# Fitting a nanobody to mouse Ttpal

An arginine on a loop of mouse alpha-tocopherol transfer protein-like (Ttpal) meets all three binding loops, or CDRs, of our starting nanobody. Its side chain offers both a charged tip for pairing and a long stem for packing.

Target sequence: MSEESDSLRTSPSVASLSENELPLPPPDPPGYVCSLTEDLVTKAREELQEKPEWRLRDVQALRDMVRKEYPYLSTSLDDAFLLRFLRARKFDYDRALQLLVNYHGCRRSWPEVFSNLRPSALKDVLNSGFLTVLPHTDPRGCHVLCIRPDRWIPSNYPITENIRAVYLTLEKLIQSEETQVNGIVILADYKGVSLSKASHFGPFIAKKVIGILQDGFPIRIKAVHIVNEPRIFKGIFAIIKPFLKEKIANRFFLHGSDLNSLHTNLPRNILPKEYGGTAGELDTASWNAVLLASEEDFVKEFCQPMPACDNLLGQPLLPEGLISDAQCDDSMRAMKSQLYSCY

Starting nanobody: QVQLQESGGGLVQPGGSLRLSCAASGFTFSSYEMSWVRQAPGEGREWVSSISSSGSTIYYADSVKGRFTIARDNVKNTLYLLMDSLKSDDTAVYYCARGYDEDSYYGMDVWGQGTQVTVSS

Predicted complex (target, then binder):
């Protein structure tokens, strides 16, 4: 169903404002072209409050707020970049601004993960098969990010490399406007995970990773499907659950070894045979190739020298309420302290 | 309490049609994505179709696309599945399920008791 089939394109500049008492939506600025299909425009309007006729006005409003409230923040102000944050926060300007500030603050506060974040720096993780993106989207158009901790051997590389690979993948995925509107789904296979291996992802690291995903990264995570989890997983989950917002905690679906439960949400025709699907064997090489082909783009965007400390240090990097649980305050203080010592 | 109640199942010949209904109560129906899921004898559950809270976005499994139509009536708090050109493979218990409709999250958290559809010659 199309709401305004002809309104998806940018309107030409209005020739005269003096003859029209009602304001017209501003034209798209040069260089931005929306790539969403008509169905995705409808979905974005319904789920994200994205109105094509006002999209670029909303982007300009966010840009103006950044310039006014954070004039020394080092950030892209490109339309496509800012639009990610509006979409992730349903076009709520204040929440989008907070997300943008947190995005940069998190990257500055955790250089072990975010420094030199490019595909060629992560070949050990990519070759291990710890992480991939399935070749087929689910019926709602979500990419399925598949994580397999069993593939990680702690003596080969530290856990921070796994975390780096996740954020590298998320950065690639959010470049797609379709993904910004549809979101992603995570499929985590916990087969073979011991308490010893799980202890590397302790409460301190879990709080950081979860905090960034919830309040510091402009991506919509629609569900987290856990399969093959060992009996001890419920105890592990209880440790991380206080760091999750209630709505996000309700998006974790524990299937155990019951792949029929998984298949009610992820149809067999998009799953590899390892998860009872009909899409062939799990393929990690294709996604690795996609990431490696983007090497130069990642170097340009994410591997530039950090500027000298800007005035961002004079403001909270992770504002109160980023993690609504008071038990998470120590992690936020640690991130803030680390940033203040950056140079 | 939050409830979903399916009806409209029955016995039908191949090529026939049925309309399933699902009455919702105990929550704001118009705020949620709704889904149909089916389970054939001796098999796992198979997702069939989903419809967004407003009804403007609709998804079908490949196995039913072009034959089934999902619809909702947000005034009557009722979900429908119109099944045409039924095949023996469509024989299953059909469940109504409440999906997500909050900020970027998805899953099915409330299920009905199911209604039996049998397609046999």
């Amino acid at each position: 169903m199309s709401e305004e089939s002809d309104s998806l394109r940018t309107s030409p500049s209005v020739a005269s404002l003096s003859e029209n008492e009602l304001p017209l939506p501003p034209p798209d600025p040069p260089g931005y072209v929306c790539s969403l299909t008509e169905d995705l425009v409808t979905k974005a309007r319904e789920e994200l409050q994205e109105k094509p006729e006002w999209r670029l006005r909303d982007v300009q409003a966010l840009r103006d707020m950044v310039r006014k409230e954070y004039p020394y923040l080092s950030t892209s102000l490109d339309d496509a970049f800012l639009l990610r944050f509006l979409r992730a926060r349903k076009f709520d300007y204040d929440r989008a601004l907070q997300l943008l500030v947190n995005y940069h603050g998190c990257r500055r506060s955790w250089p072990e993960v975010f420094s030199n974040l490019r595909p060629s720096a992560l070949k050990d993780v990519l070759n291990s098969g710890f992480l991939t993106v399935l070749p087929h989207t689910d019926p709602r158009g979500c990419h399925v990010l598949c994580i397999r901790p069993d593939r990680w051997i702690p003596s080969n590389y530290p856990i921070t490399e796994n975390i780096r690979a996740v954020y590298l993948t998320l950065e690639k995925l959010i470049q797609s406007e379709e993904t910004q509107v549809n979101g992603i789904v995570i499929l985590a296979d916990y087969k073979g995970v011991s308490l010893s291996k799980a202890s590397h992802f302790g409460p301190f690291i879990a709080k950081k990773v979860i905090g960034i995903l919830q309040d510091g990264f402009p991506i919509r995570i629609k569900a987290v499907h856990i399969v093959n989890e060992p009996r001890i997983f419920k105890g592990i989950f209880a440790i991380i659950k206080p760091f999750l917002k209630e709505k996000i905690a309700n998006r974790f679906f524990l299937h155990g070894s019951d792949l029929n439960s998984l298949h009610t949400n992820l149809p067999r025709n998009i799953l590899p045979k390892e998860y009872g699907g009909t899409a062939g064997e799990l393929d990690t090489a294709s996604w690795n190739a996609v990431l490696l082909a983007s090497e130069e783009d990642f170097v340009k965007e994410f591997c530039q020298p950090m500027p000298a400390c800007d005035n961002l240090l004079g403001q909270p990097l992770l504002p109160e309420g980023l993690i609504s649980d008071a038990q998470c305050d120590d992690s936020m203080r640690a991130m803030k302290s680390q940033l203040y010592s950056c140079y | 309490q939050v409830q979903l109640q399916e009806s409209g199942g029955g016995l039908v010949q191949p090529g026939g049609s049925l309309r399933l209904s699902c009455a919702a109560s105990g929550f704001t129906f118009s705020s949620y994505e709704m889904s149909w899921v089916r389970q054939a004898p001796g098999e796992g559950r198979e997702w069939v179709s989903s419809i967004s809270s407003s009804g403007s976005t609709i998804y079908y499994a490949d196995s039913v696309k072009g034959r089934f139509t999902i619809a909702r009536d947000n005034v009557k708090n009722t979900l429908y599945l119109l099944m045409d050109s039924l095949k023996s493979d469509d024989t299953a218990v059909y469940y109504c399920a409440r999906g997500y409709d909050e900020d970027s999250y998805y899953g099915m958290d409330v299920w009905g008791q199911g209604t039996q559809v049998t397609v046999s010659s």

Every structure and binding outcome here is computed, with nothing measured in the lab. Each mutant is compared with the baseline, the best design so far. Numbering is sequential along each chain and follows no antibody scheme.

That arginine is target Arg140, initially touched by binder Glu33, Ser50, Tyr59 and Tyr106. Serines in CDR2 hydrogen-bond to target Glu46, while Glu102 and Asp103 in CDR3 form salt bridges with target Lys247 and Lys90, respectively.

## 1. Asp103Ser + Ser104Asp

Problem: What if a negative charge moves one step along CDR3?

Solution: Asp103Ser + Ser104Asp is expected to hurt, and the baseline stays. Binder Asp103 pairs with target Lys90, while Ser104 only grazes target Lys222. The mutant cannot be placed reliably, so its contacts are unknown, but the charge may be needed at 103.

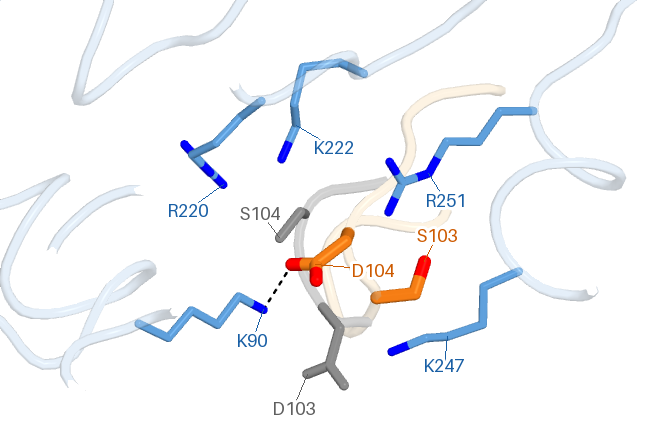
Asp103Ser + Ser104Asp near target Lys90 and Lys222, with the old binder overlaid on the new pose, old side chains gray, new ones orange and target residues blue. In every panel, a dashed line is a polar contact in that particular model; the text follows the consensus of the predictions, so the two can differ.

## 2. Asp103Glu + Tyr105Trp

Problem: How does CDR3 take a longer acid and a larger ring?

Solution: Asp103Glu + Tyr105Trp is expected to be a slightly weaker binder and is dropped. Glu103 keeps the bridge to target Lys90 and adds a backbone hydrogen bond to target Arg251. Trp105 rests against target Lys222, which tyrosine only brushed. These added contacts do not explain the decline.

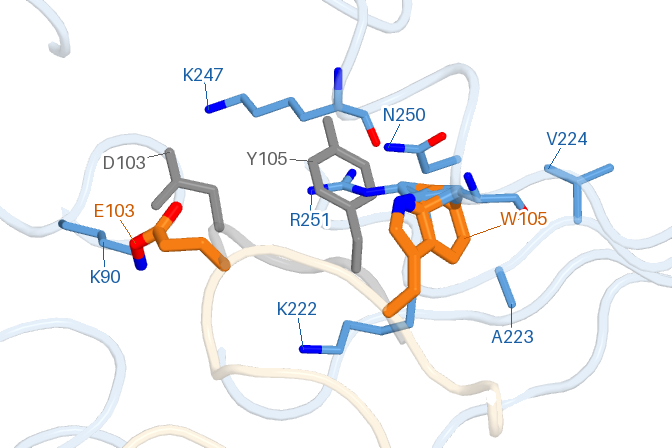
Asp103Glu + Tyr105Trp beside target Lys90, Lys222 and Arg251.

## 3. Asp103Glu + Met108Phe + Val110Tyr

Problem: What about the same acid with two aromatics later in CDR3?

Solution: Asp103Glu + Met108Phe + Val110Tyr is predicted to be advantageous and becomes the baseline. Glu103 now bridges target Lys90, Arg220, Lys247 and Arg251, plausibly because its extra carbon lets it reach further into this positive cluster. Phe108 settles against target Thr264, which methionine skimmed, and binder Tyr105 gains packing with target Lys222. Position 110 has no steady contact either way. No single change can claim the gain.

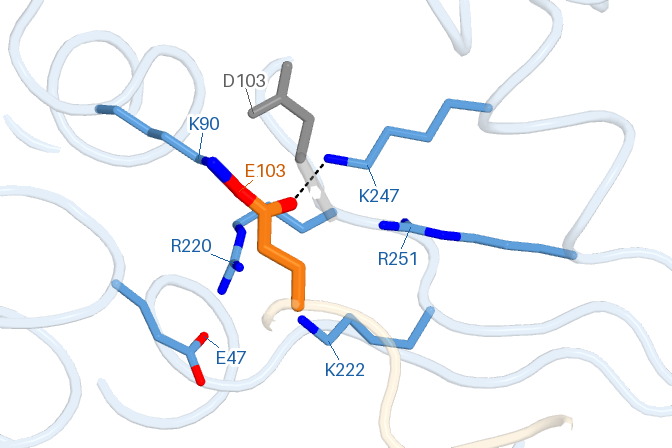
Asp103Glu among target Lys90, Arg220, Lys247 and Arg251, with the old binder overlaid on the new pose.

## 4. Tyr106Phe + Phe108Met + Tyr110Val

Problem: What happens if binder Tyr106 loses its hydroxyl while 108 and 110 revert?

Solution: Tyr106Phe + Phe108Met + Tyr110Val is predicted to be harmful and is set aside. Phe106 cannot make tyrosine's hydrogen bond to target Asp138, and it trades target Val185 and Ala223 for Pro139 and Arg140. Met108 loses target Thr264. The hydroxyl may orient the ring, though the reversions could also explain the loss.

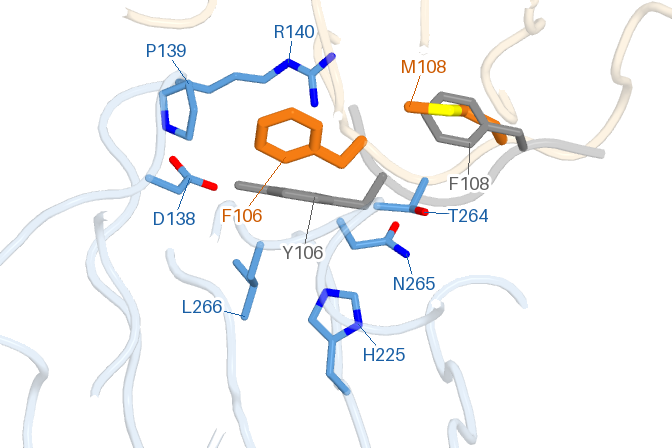
Tyr106Phe + Phe108Met near target Asp138, Arg140 and Thr264.

## 5. Ser104Thr + Phe108Met + Tyr110Val

Problem: How do those reversions fare with threonine at binder position 104?

Solution: Ser104Thr + Phe108Met + Tyr110Val is expected to be a weaker binder, so the baseline holds. Thr104 grazes target Lys222 as serine did, and Met108 keeps target Thr264. However, binder Tyr100 and Tyr105 lose their packing against target Phe253 and Lys222, suggesting a wider shift in CDR3.

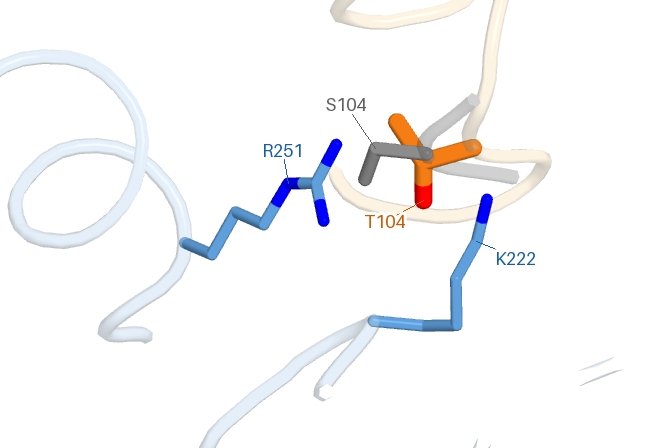
Ser104Thr beside target Lys222 and Arg251.

## 6. Phe108Leu + Tyr110Val

Problem: What if both late CDR3 rings become branched aliphatic side chains?

Solution: Phe108Leu + Tyr110Val is predicted to be damaging and is discarded. Leu108 only skims target Thr264, binder Tyr100 leaves target Phe253, and binder Tyr106 loses packing with target Asp138 and Asn265. Binder Glu102 also nears target Glu47, a potentially repulsive pairing.

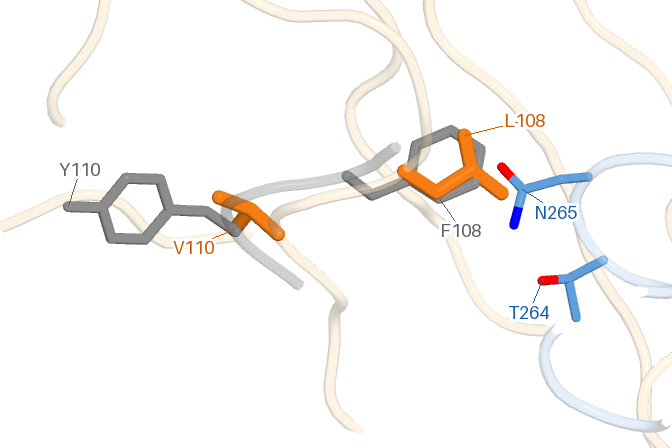
Phe108Leu + Tyr110Val with target Thr264 and Asn265.

## 7. Thr57Ser + Phe108Met

Problem: What does methionine at 108 do when Tyr110 stays and CDR2 loses a methyl group?

Solution: Thr57Ser + Phe108Met is predicted to be tolerated, leaving the baseline unchanged. Position 57 still brushes target Lys43. Contact with target Thr264 loosens, while binder Trp47 and Tyr106 pick up target Pro267 and His225. The three preceding mutants all removed Tyr110, hinting that it matters despite having no steady target contact.

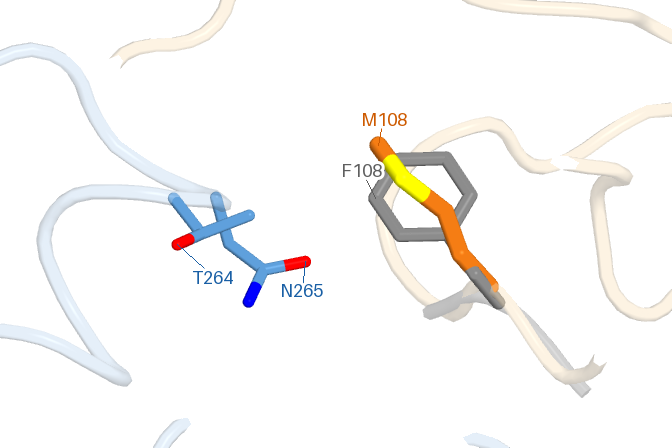
Phe108Met beside target Thr264 and Asn265.

## 8. Ser53Trp + Ile58Thr + Ala61Val + Arg98Lys + Phe108Tyr

Problem: What comes of changing CDR2, CDR3 and the framework together?

Solution: Ser53Trp + Ile58Thr + Ala61Val + Arg98Lys + Phe108Tyr is expected to help slightly, and all five carry forward. Trp53 reaches target Glu46 and framework Val61 reaches target Pro267, where their smaller predecessors had no lasting contact. Tyr108 retains target Thr264, although binder Arg45 stops packing there. Positions 58 and 98 remain off the interface. Extra buried surface may account for the small gain.

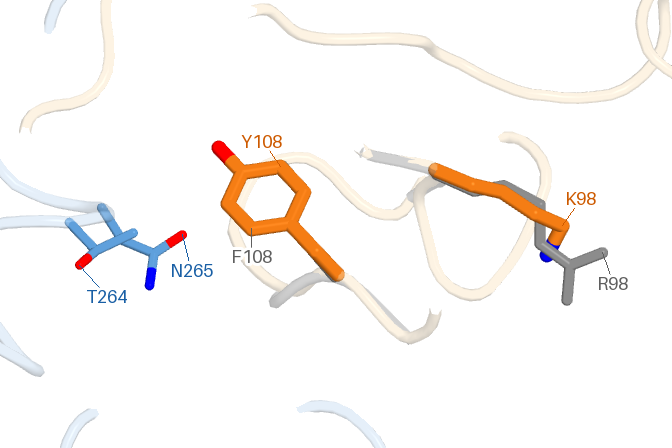
Phe108Tyr + Arg98Lys with target Thr264 and Asn265.

## 9. Glu102Gln + Gly107Thr

Problem: What if CDR3 gives up an acid and a glycine?

Solution: Glu102Gln + Gly107Thr is predicted to be harmless but no improvement, and is not kept. Gln102 loses the bridge to target Lys247, and Thr107, like glycine, hardly meets target Phe253. Binder Asp101 and Glu103 also lose salt bridges, perhaps offset by new framework packing against target Thr264 and Asn269.

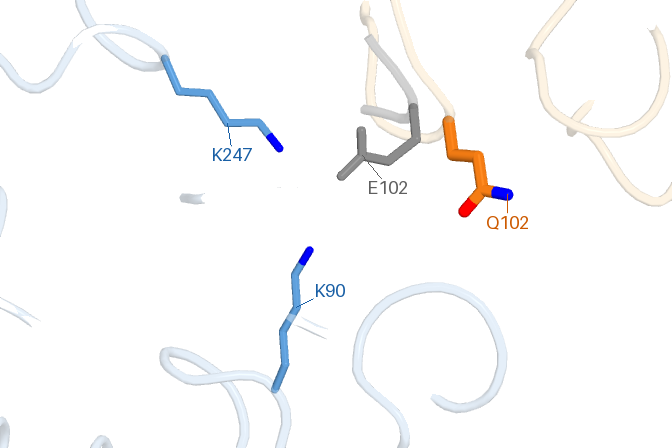
Glu102Gln near target Lys90 and Lys247.

## 10. Ser54Asn + Thr57Asp + Tyr59Gln + Tyr105Gln

Problem: How does the binder respond when two tyrosines become glutamines and two small CDR2 residues change?

Solution: Ser54Asn + Thr57Asp + Tyr59Gln + Tyr105Gln is expected to be a far weaker binder and is dropped. In the baseline, Ser54 and Tyr59 hydrogen-bond to target Glu46 and Lys43, Thr57 grazes that lysine, and both tyrosines lie against target Arg140. The mutant has no dependable pose. Losing the rings around the arginine is one plausible cause.

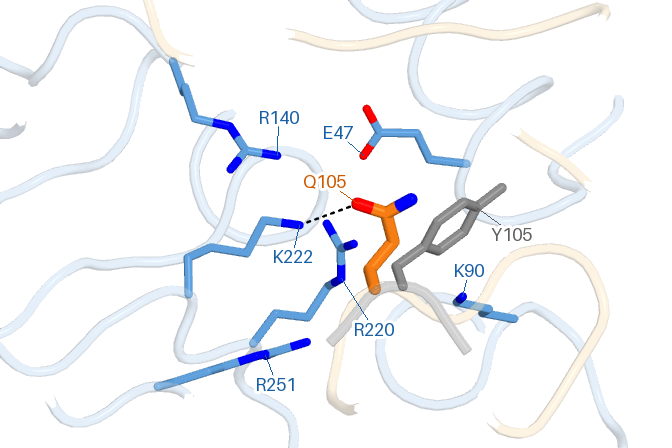
Tyr105Gln near target Glu47 and Arg140, with the old binder overlaid on the new pose.

## 11. Glu33Thr + Ser50Val + Glu102Asp + Ser104Thr

Problem: What if target Arg140 loses two polar partners while CDR3 takes two conservative changes?

Solution: Glu33Thr + Ser50Val + Glu102Asp + Ser104Thr is expected to be a far stronger binder and becomes the baseline. The salt bridge from Glu33 and hydrogen bond from Ser50 disappear, and binder Val50 and Trp47 now press against target Arg140. Polar groups must shed water to pair up, so nonpolar packing may be the better bargain here.

Meanwhile, the shorter Asp102 scarcely reaches target Lys247. Thr104 hydrogen-bonds to the backbone of target Lys222, where serine had no steady contact, and binder Glu103 no longer crowds the like-charged target Glu47. The four changes' contributions cannot be separated.

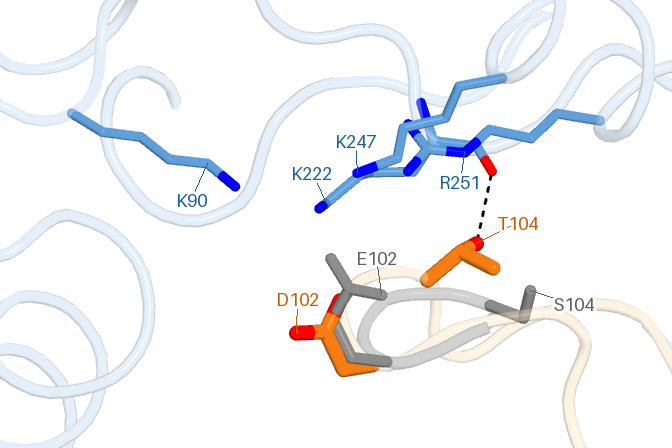
Ser104Thr + Glu102Asp near target Lys222, Lys247 and Arg251.

## 12. Tyr106Trp

Problem: What does a larger ring do at binder position 106?

Solution: Tyr106Trp is predicted to be severely damaging, so tyrosine stays. Tyr106 hydrogen-bonds to target Asp138 and nestles among target Arg140, Cys142, Val185, Lys222, Ala223 and Leu266. With tryptophan, no trustworthy pose emerges. This lone change suggests a pocket suited to tyrosine's size and hydroxyl.

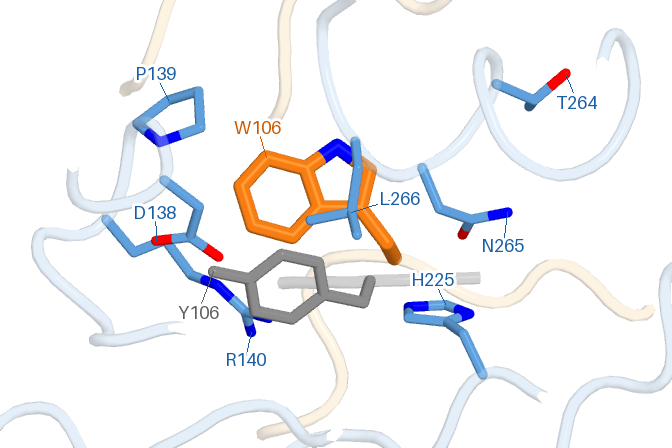
Tyr106Trp near target Asp138, Arg140 and Leu266.

## 13. Ser31Arg + Thr33Ser + Thr104Ser

Problem: What if CDR1 gains an arginine and two threonines shrink to serine?

Solution: Ser31Arg + Thr33Ser + Thr104Ser is predicted to be neutral, and the baseline stands. Neither CDR1 position holds the target before or after. Ser104 keeps the bond to the backbone of target Lys222 and adds packing with target Arg251, so either small hydroxyl residue seems to serve.

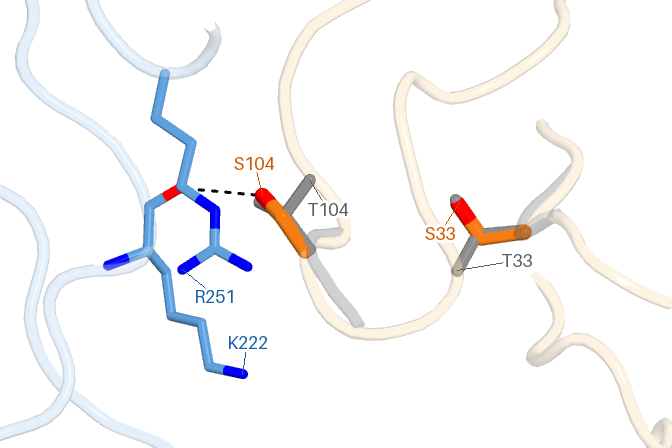
Thr104Ser + Thr33Ser with target Lys222 and Arg251.

## 14. Tyr108Gln

Problem: How does an amide compare with a ring at binder position 108?

Solution: Tyr108Gln is predicted to be tolerated, without displacing the baseline. Tyrosine lies against target Thr264 and bonds to its backbone, whereas glutamine hydrogen-bonds to target Asn265. Binder Trp111 also leaves Thr264, while binder Asp102 gains a bridge to target Lys247. These trades appear to balance.

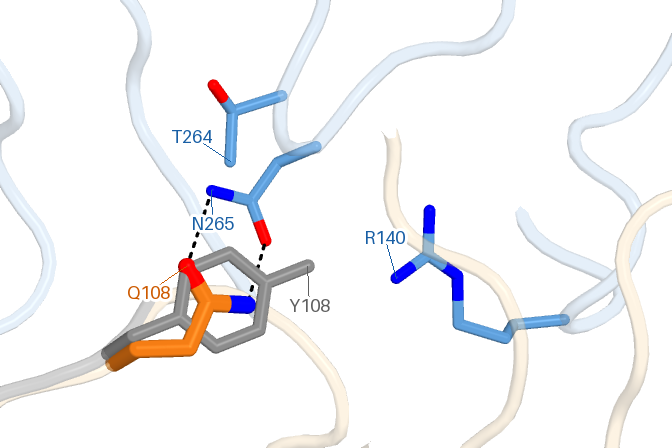
Tyr108Gln beside target Thr264 and Asn265.

## What Ttpal wants from a binder

The best design is mutant 11, which inherits mutants 3 and 8 and is expected to be a far stronger binder than the start.

Final nanobody: QVQLQESGGGLVQPGGSLRLSCAASGFTFSSYTMSWVRQAPGEGREWVSVISWSGSTTYYVDSVKGRFTIARDNVKNTLYLLMDSLKSDDTAVYYCAKGYDDETYYGYDYWGQGTQVTVSS

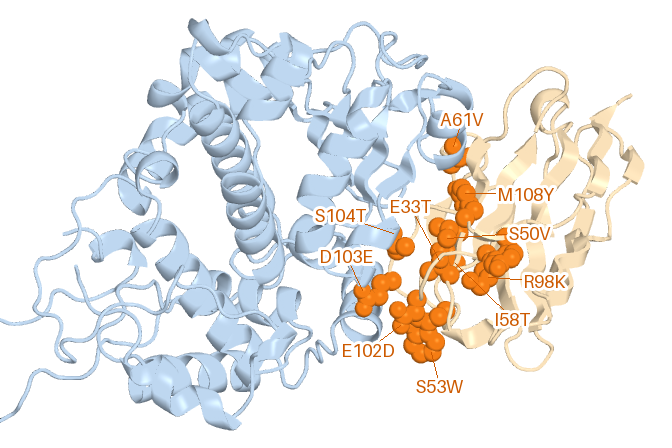
The final complex, with the target pale blue, the binder pale orange and side chains that differ from the start as orange spheres.

The predictions favor tyrosine at binder position 106, bonded to target Asp138, and an acid at 103, glutamate in the best design, facing target Lys90, Lys247 and Arg251. Around target Arg140 they favor nonpolar and aromatic packing from binder Trp47, Val50, Tyr59 and Tyr105, though that evidence comes from combined changes.

In support, binder Ser54 and Ser56 bond to target Glu46, Val61 covers target Pro267, and a small hydroxyl residue at 104 meets the backbone of target Lys222. Binder positions 31, 102 and 108 appear more forgiving.

The predictions argue against tryptophan at 106, moving the acid from 103 to 104, or replacing Tyr59 and Tyr105 with glutamine amid other CDR2 changes. They also favor keeping Tyr110: it is never changed alone, but every mutant that reverts it is expected to bind more weakly.